User: An arginine stands out in a loop of my target, among aspartates and prolines. The protein is the cyclic-phosphate processing receiver domain-containing protein from Mycobacteriales, possibly just one domain of it.

The target sequence is: MAPDVVGNRLKFSGRSAPVPVLSPPMKLFVDDLRDPPDTTWTVVRTSAEALEILRSGVLVTDLSLDHDLGGDDTSRPVVLYLAEYGGWPAIVRVHSANPVGIEWLTGMVERYGPGVSR

The starting minibinder, 68 residues long, is: MSKRKRQRLWEFLESKLFGKTELYWELIDFEMKHGKGVTAEEYIEWFKKNGIELTEEDIEFIREVVDR

Predicted structure:
């Protein structure tokens, strides 16, 4: 099974005086069903999980978004958060098969973010 | 396509393309251009064009989950 949890040890270091280690930039893949194309990505399955990471202050350099995340969940809250507070990953992709979702996500990322990468 | 068929389809696609990052994104682009309308034959042709071997069992699987 591909890892679908955030690399949590790096996020929670800092309780004691450890050797300083810069966290590598994170590539975040938001999808309730699919795994990322390789192990360089961290996968989250819900909008809440994605928001937790984005609010944590971890540097996210790549963000790839499915629109539909199961049940009533979508990635729209993630995009709305970024549109309101900034902090856009430099590279944003959309990997949804939902045409309405693609249009909505792409429109927001183009208008408020860095534009959608291929 | 039902949610269960989508899950089965994605598991298959992932198994064929894991570690082939460029092809993975090319497949995503291909699907996005077709929305939810990619046919089984279009998937099969795409795999052949991109050098991904498909057994007869793979081909029957694709036809079942996509077109049926």
């Amino acid at each position: 099974m591909a890892p679908d949890v955030v690399g949590n040890r790096l996020k929670f270091s800092g309780r004691s005086a450890p050797v300083p280690v810069l966290s590598p930039p994170m590539k975040l893949f938001v999808d309730d069903l699919r795994d990322p194309p390789d192990t360089t990505w961290t996968v989250v399955r819900t909008s809440a999980e994605a928001l937790e990471i984005l609010r944590s202050g971890v540097l996210v350099t790549d963000l790839s978004l499915d629109h539909d995340l199961g049940g009533d969940d979508t990635s729209r809250p993630v995009v709305l958060y970024l549109a309101e507070y900034g902090g856009w990953p430099a590279i944003v992709r959309v990997h949804s098969a939902n045409p309405v979702g693609i249009e909505w996500l792409t429109g927001m990322v183009e208008r408020y973010g860095p534009g959608v990468s291929r | 396509m039902s949610k269960r068929k989508r899950q089965r389809l994605w598991e298959f696609l992932e198994s064929k393309l894991f570690g082939k990052t460029e092809l993975y994104w090319e497949l995503i682009d291909f699907e996005m251009k077709h929305g939810k309308g990619v046919t089984a034959e279009e998937y099969i042709e795409w795999f052949k064009k991109n050098g991904i071997e498909l057994t007869e069992e793979d081909i029957e699987f694709i036809r079942e989950v996509v077109d049926r």

How do they meet?

Expert: All structures and binding outcomes here are computed, not measured. That arginine is the target's Arg34, in a loop running from Leu33 to Asp38. The binder's first two helices lie against this loop, and the second also reaches the target's Phe29, Trp41, Arg93, Val94, His95 and Ile102. Each trial is compared with the template, the best design so far.

User: Does R6M with I28A compromise recognition of the target?

Expert: Yes, predicted recognition is compromised. The binder's Arg6, in the first helix, only grazes the target's Leu33, while Ile28, in the second, rests against the target's His95. The variant cannot be placed with confidence. Alanine may be too small to reach His95, though either replacement could be responsible.

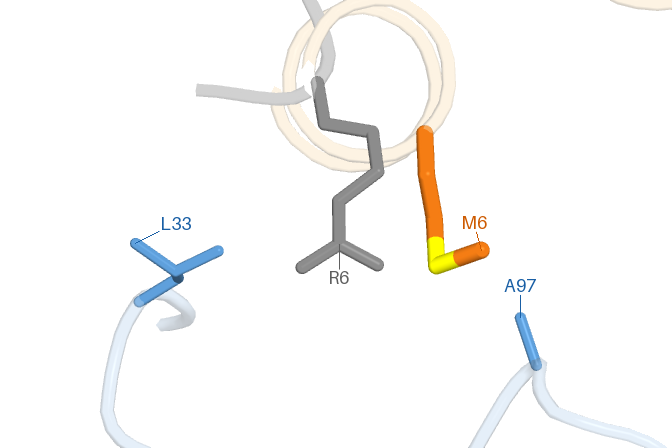
R6M near the target's Leu33 and Ala97, with the old side chain gray, the new one orange and target residues blue. Dashes in these pictures mark polar contacts in a single prediction; the discussion ignores those that don't recur across predictions.

User: What does Q7E do to binding?

Expert: Nothing notable; predicted binding holds steady. Glutamate lies against the target's Leu33 just as glutamine does, so this first-helix contact seems indifferent to the added charge. The template keeps Gln7.

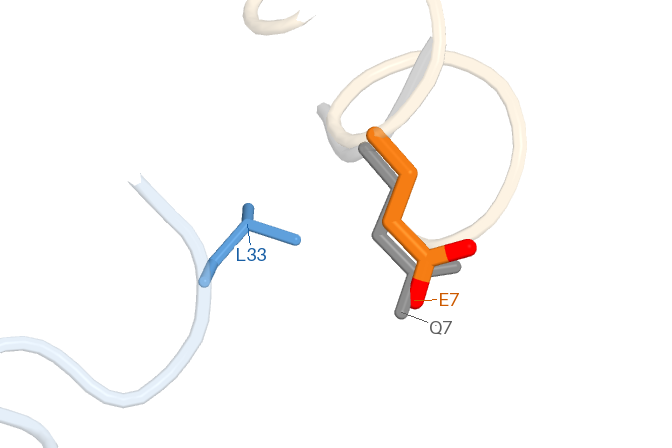
Q7E beside the target's Leu33.

User: Does the E31L variant weaken or strengthen the association?

Expert: It is predicted to weaken it. The binder's Glu31, in the second helix, lightly touches the target's Arg34, and with leucine the binding arrangement becomes uncertain. Removing a negative charge near arginine is a possible cause.

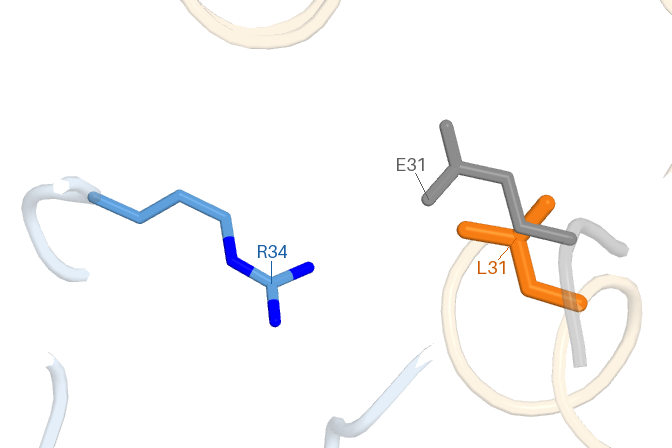
E31L beside the target's Arg34.

User: Is the binder worse than the template after W10M and G19P?

Expert: Yes, it is expected to bind worse. The binder's Trp10 leans on the target's Arg34, and Gly19, in the loop between the helices, makes a backbone hydrogen bond with the target's Pro37. No reliable complex emerges for the variant. Methionine lacks a flat ring to lay against arginine, and proline restricts the backbone and has no amide hydrogen, so either could hurt.

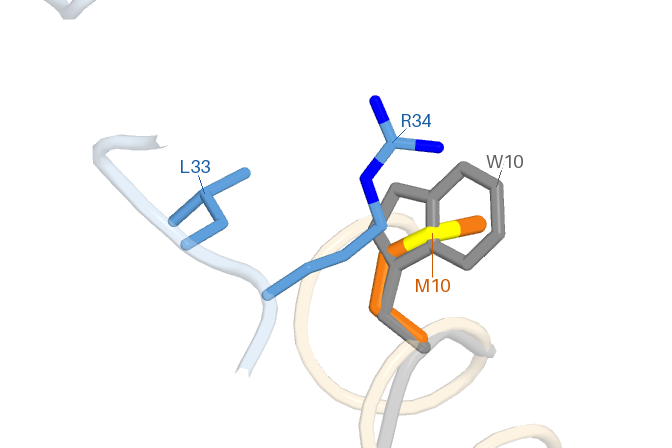
W10M near the target's Leu33 and Arg34, with the variant laid onto the earlier design's pose.

User: Does R6L with Y24L strengthen the binder's hold?

Expert: No, predicted binding gets weaker. The binder's Tyr24, in the second helix, sits against the target's Pro37 and hydrogen-bonds to the backbone of Asp35. The variant's placement is unresolved. Aromatic rings pair well with proline, so losing the ring may matter, although Arg6, at the edge of the target's Leu33, changes too.

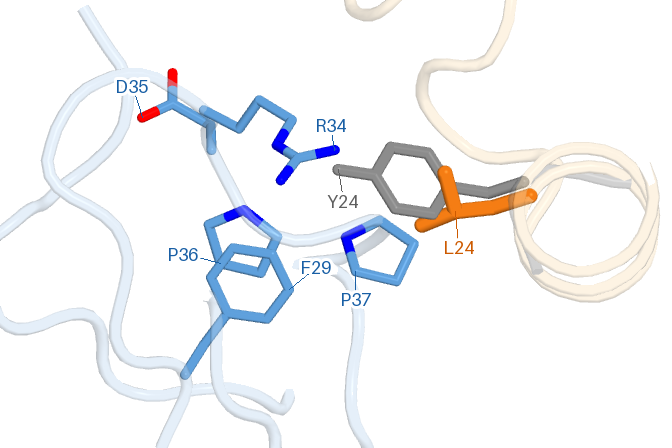
Y24L overlaid on the earlier pose, among the target's Phe29 and Arg34 to Pro37.

User: If we introduced E11K and L13M, should we expect the binder to improve?

Expert: Yes, improvement is expected, and this becomes the template. Neither first-helix position has a lasting contact with the target before or after, so the contacts do not explain the gain.

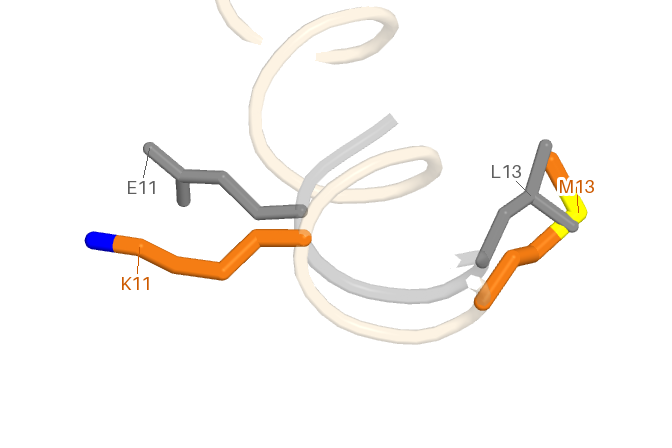
E11K and L13M, with no target residue close enough to be drawn.

User: Does Q7T with Y24W compromise recognition?

Expert: Yes, recognition is predicted to suffer. The template's Gln7 meets the target's Leu33 and Tyr24 meets Asp35 and Pro37, but the variant has no dependable fit. Tryptophan may be too bulky for that spot, or threonine, which branches close to the backbone, may unsettle the first helix.

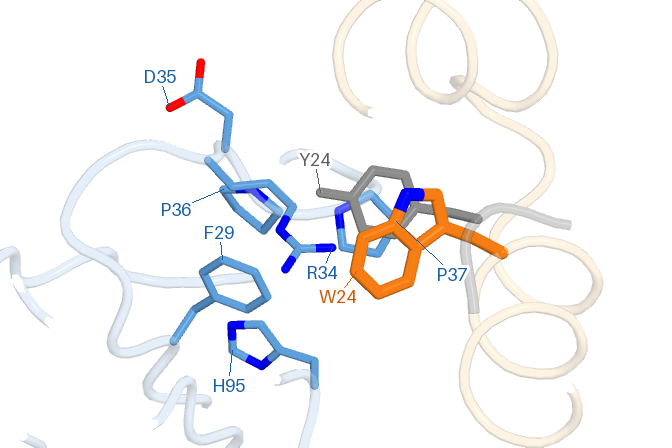
Y24W among the target's Phe29, Arg34 to Pro37, and His95.

User: What do T21S and Y24M do to binding?

Expert: They weaken predicted binding sharply. The binder's Thr21, at the start of the second helix, touches the target's Pro37 and hydrogen-bonds to Asp38. Serine drops a methyl group and methionine gives up the ring at 24, which may leave Pro37 poorly covered from both positions. Where this variant sits is unclear.

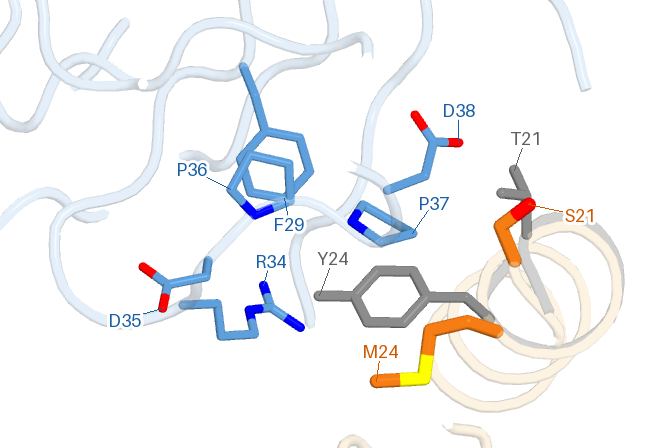
Y24M and T21S near the target's Phe29 and Arg34 to Asp38.

User: Does the variant with E14S and E31V weaken or strengthen the association?

Expert: It does neither in the predictions, so the template stays. The binder's Glu14 packs against the target's Asp35 and hydrogen-bonds to its backbone, but also brings like charges together; serine merely brushes it. Glu31, which in this template forms a salt bridge with the target's Arg34, becomes a valine that grazes Ala97.

Elsewhere, the binder's Phe18 gains contact with the target's Thr39, and Arg6 no longer crowds the positive Arg34. Relieved repulsion may offset the lost bonds, so the salt bridge is not indispensable in every setting.

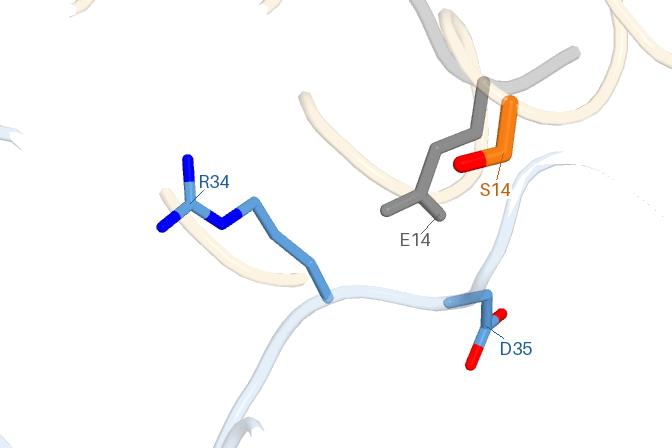
E14S near the target's Arg34 and Asp35.

User: Is the binder worse than the template after W10Y?

Expert: No, it is predicted to bind far better, and this is the new template. Tryptophan at this first-helix position rests on the target's Arg34. Tyrosine keeps that contact, adds a hydrogen bond to Arg34 and also packs against Leu33, while the binder's Arg6 is no longer close to Arg34's like charge. With only one replacement, the credit belongs to tyrosine, whose smaller, hydroxyl-bearing ring probably fits this part of the loop better.

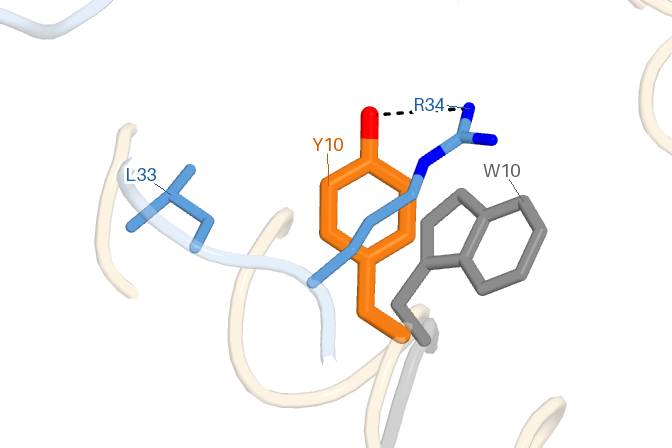
W10Y beside the target's Leu33 and Arg34.

User: Does L27I strengthen the hold?

Expert: No, predicted binding stays roughly where it was. Neither side chain at this second-helix position consistently reaches the target, and the template keeps leucine.

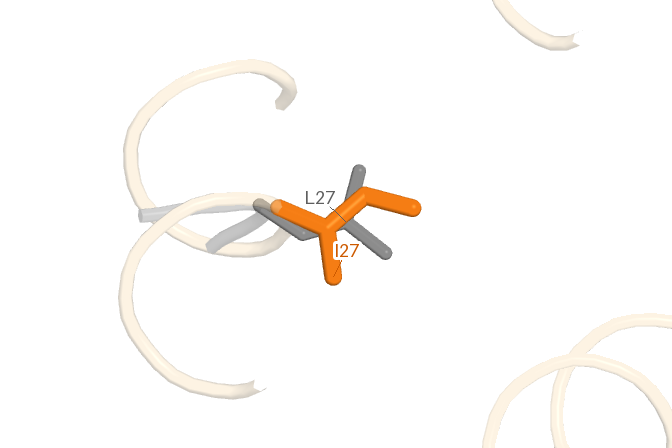
L27I, with no target residue near enough to be shown.

User: If we introduced Y24L and I28Y, should we expect improvement?

Expert: No, expect a steep decline. In the template, Tyr24 covers the target's Pro36 and Pro37 and bonds to the backbone of Asp35, while Ile28 sits against Arg34 and His95. The variant finds no convincing position. Leucine again removes the ring from the prolines, and tyrosine may overfill the space at 28.

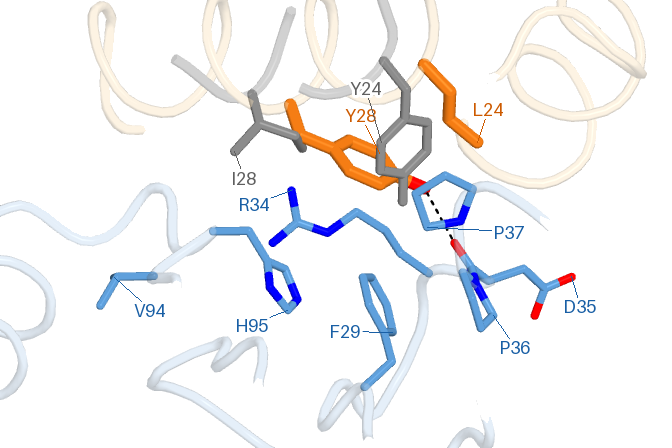
I28Y and Y24L among the target's Phe29, Arg34 to Pro37, Val94 and His95.

User: Does Y24F with K33R compromise recognition?

Expert: No, predicted recognition improves, and both replacements enter the template. Without the hydroxyl, the binder's Phe24 loses the hydrogen bond to the target's Asp35 and packs against Phe29, Arg34 and Pro37. The binder's Glu14 also loses its bond and packing with Asp35, and position 33 stays clear of the target either way.

Together with the leucine, methionine and tryptophan variants, this suggests that a six-membered aromatic ring matters more at 24 than the hydrogen bond does. Each came with another replacement, though, so none isolates the effect.

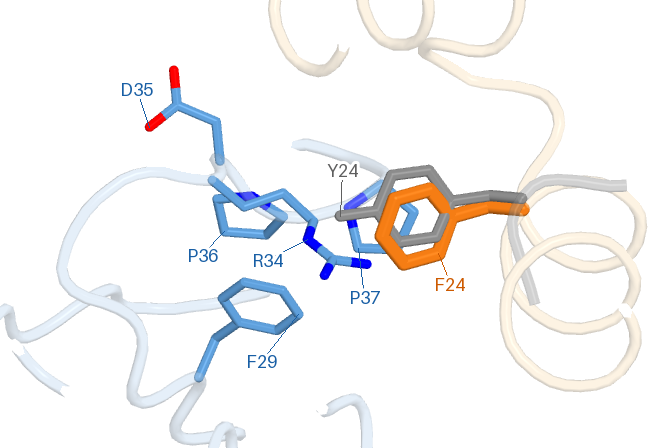
Y24F among the target's Phe29 and Arg34 to Pro37.

User: What do F18S and T21E do to binding?

Expert: They strengthen predicted binding and are carried forward. In the binder's loop, Phe18 lies on the target's Pro37, Asp38 and Thr39, whereas serine makes no steady contact. Glu21 still touches Pro37 but trades threonine's hydrogen bond to Asp38 for a like-charge approach.

The hydrogen bonds from the binder's Tyr10 to Arg34 and Gly19 to Pro37 also disappear, as does Phe24's contact with Arg34. These are all apparent costs, so the contacts leave the improvement unexplained.

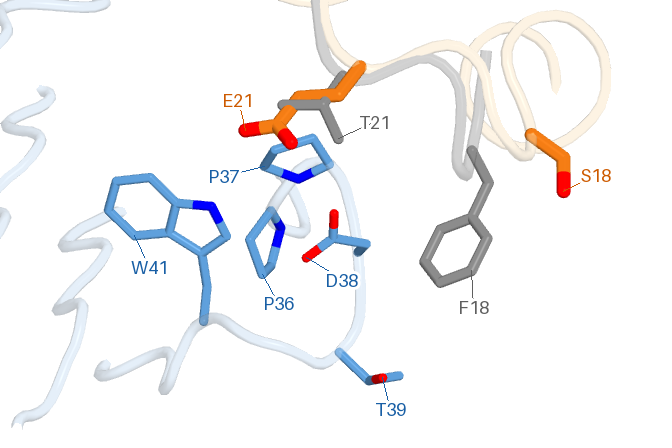
T21E and F18S near the target's Pro36 to Thr39 and Trp41.

User: Does the variant with D29V and E31Q weaken or strengthen the association?

Expert: It greatly weakens the modelled association, leaving no well-defined complex. The binder's Asp29 has no regular partner on the target, while Glu31 forms the salt bridge to Arg34, which neutral glutamine cannot make. That loss may contribute, but the earlier variant with valine at 31 tolerates it, and D29V could also disturb the second helix.

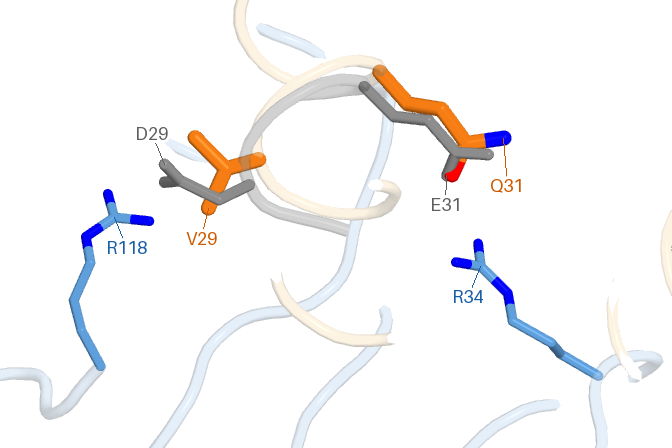
E31Q and D29V near the target's Arg34 and Arg118.

User: Is the binder worse than the template after E14D and E31D?

Expert: Yes, it is predicted to bind far worse. The binder's Asp14 remains near the like charge of the target's Asp35, and Asp31 keeps the salt bridge to Arg34, so the contacts do not account for the drop. Aspartate is shorter than glutamate and less suited to helices, which could strain either position.

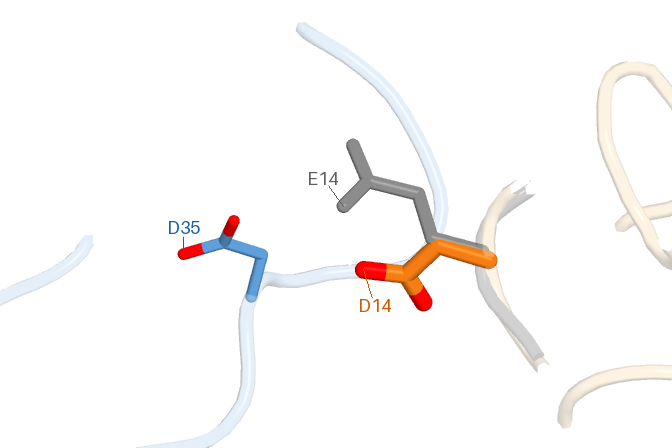
E14D beside the target's Asp35.

User: Does M13L with M32L strengthen the hold?

Expert: No, predicted binding gets weaker. The binder's position 13 skims the target's Arg34 with either side chain. In the second helix, Met32 reaches the target's Val94, His95 and Ile102, while leucine loses Val94. Methionine's longer, flexible chain may fill this patch better, although M13L also reverses part of an earlier favorable pair.

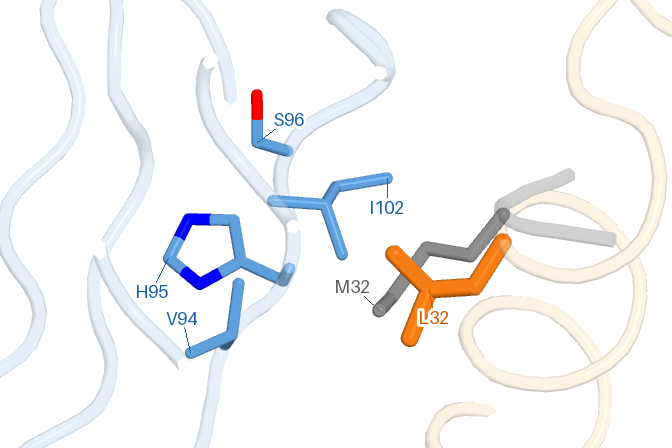
M32L among the target's Val94, His95, Ser96 and Ile102.

User: Which design is best overall, and what does this target want?

Expert: The best carries W10Y, E11K, L13M, F18S, T21E, Y24F and K33R. It is predicted to bind far better than the start, with a confidently modelled interface.

Its sequence is: MSKRKRQRLYKFMESKLSGKEELFWELIDFEMRHGKGVTAEEYIEWFKKNGIELTEEDIEFIREVVDR

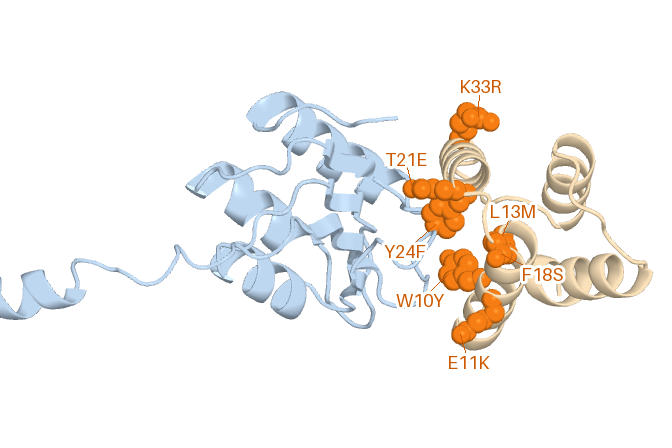
The final complex, with the target pale blue, the binder pale orange and side chains that differ from the start as orange spheres.

The predictions favor aromatic rings against the target's loop: tyrosine at binder position 10 on Leu33 and Arg34, the clearest single gain, and phenylalanine at 24 on Phe29, Pro36 and Pro37. The binder's Trp25, never varied, lies against the target's Phe29, Pro37, Trp41 and Arg93.

Further along that helix, they favor keeping isoleucine at 28 against the target's Arg34 and His95, glutamate at 31 paired with Arg34, and methionine at 32 on Val94, His95 and Ile102. At the edges, the binder's Lys3 and Arg6 touch the target's Leu33, and Glu21 touches Pro37. Like charges near the target's Asp35 and Asp38 appear tolerable, and several hydrogen bonds to the loop seem dispensable.

The predictions argue against leucine at 31 and against shortening both Glu14 and Glu31 to aspartate. With less certainty, since these replacements come in pairs, they also argue against losing the ring at 10 or 24, tryptophan at 24, proline at 19, a much smaller or larger side chain at 28, and leucine at 32.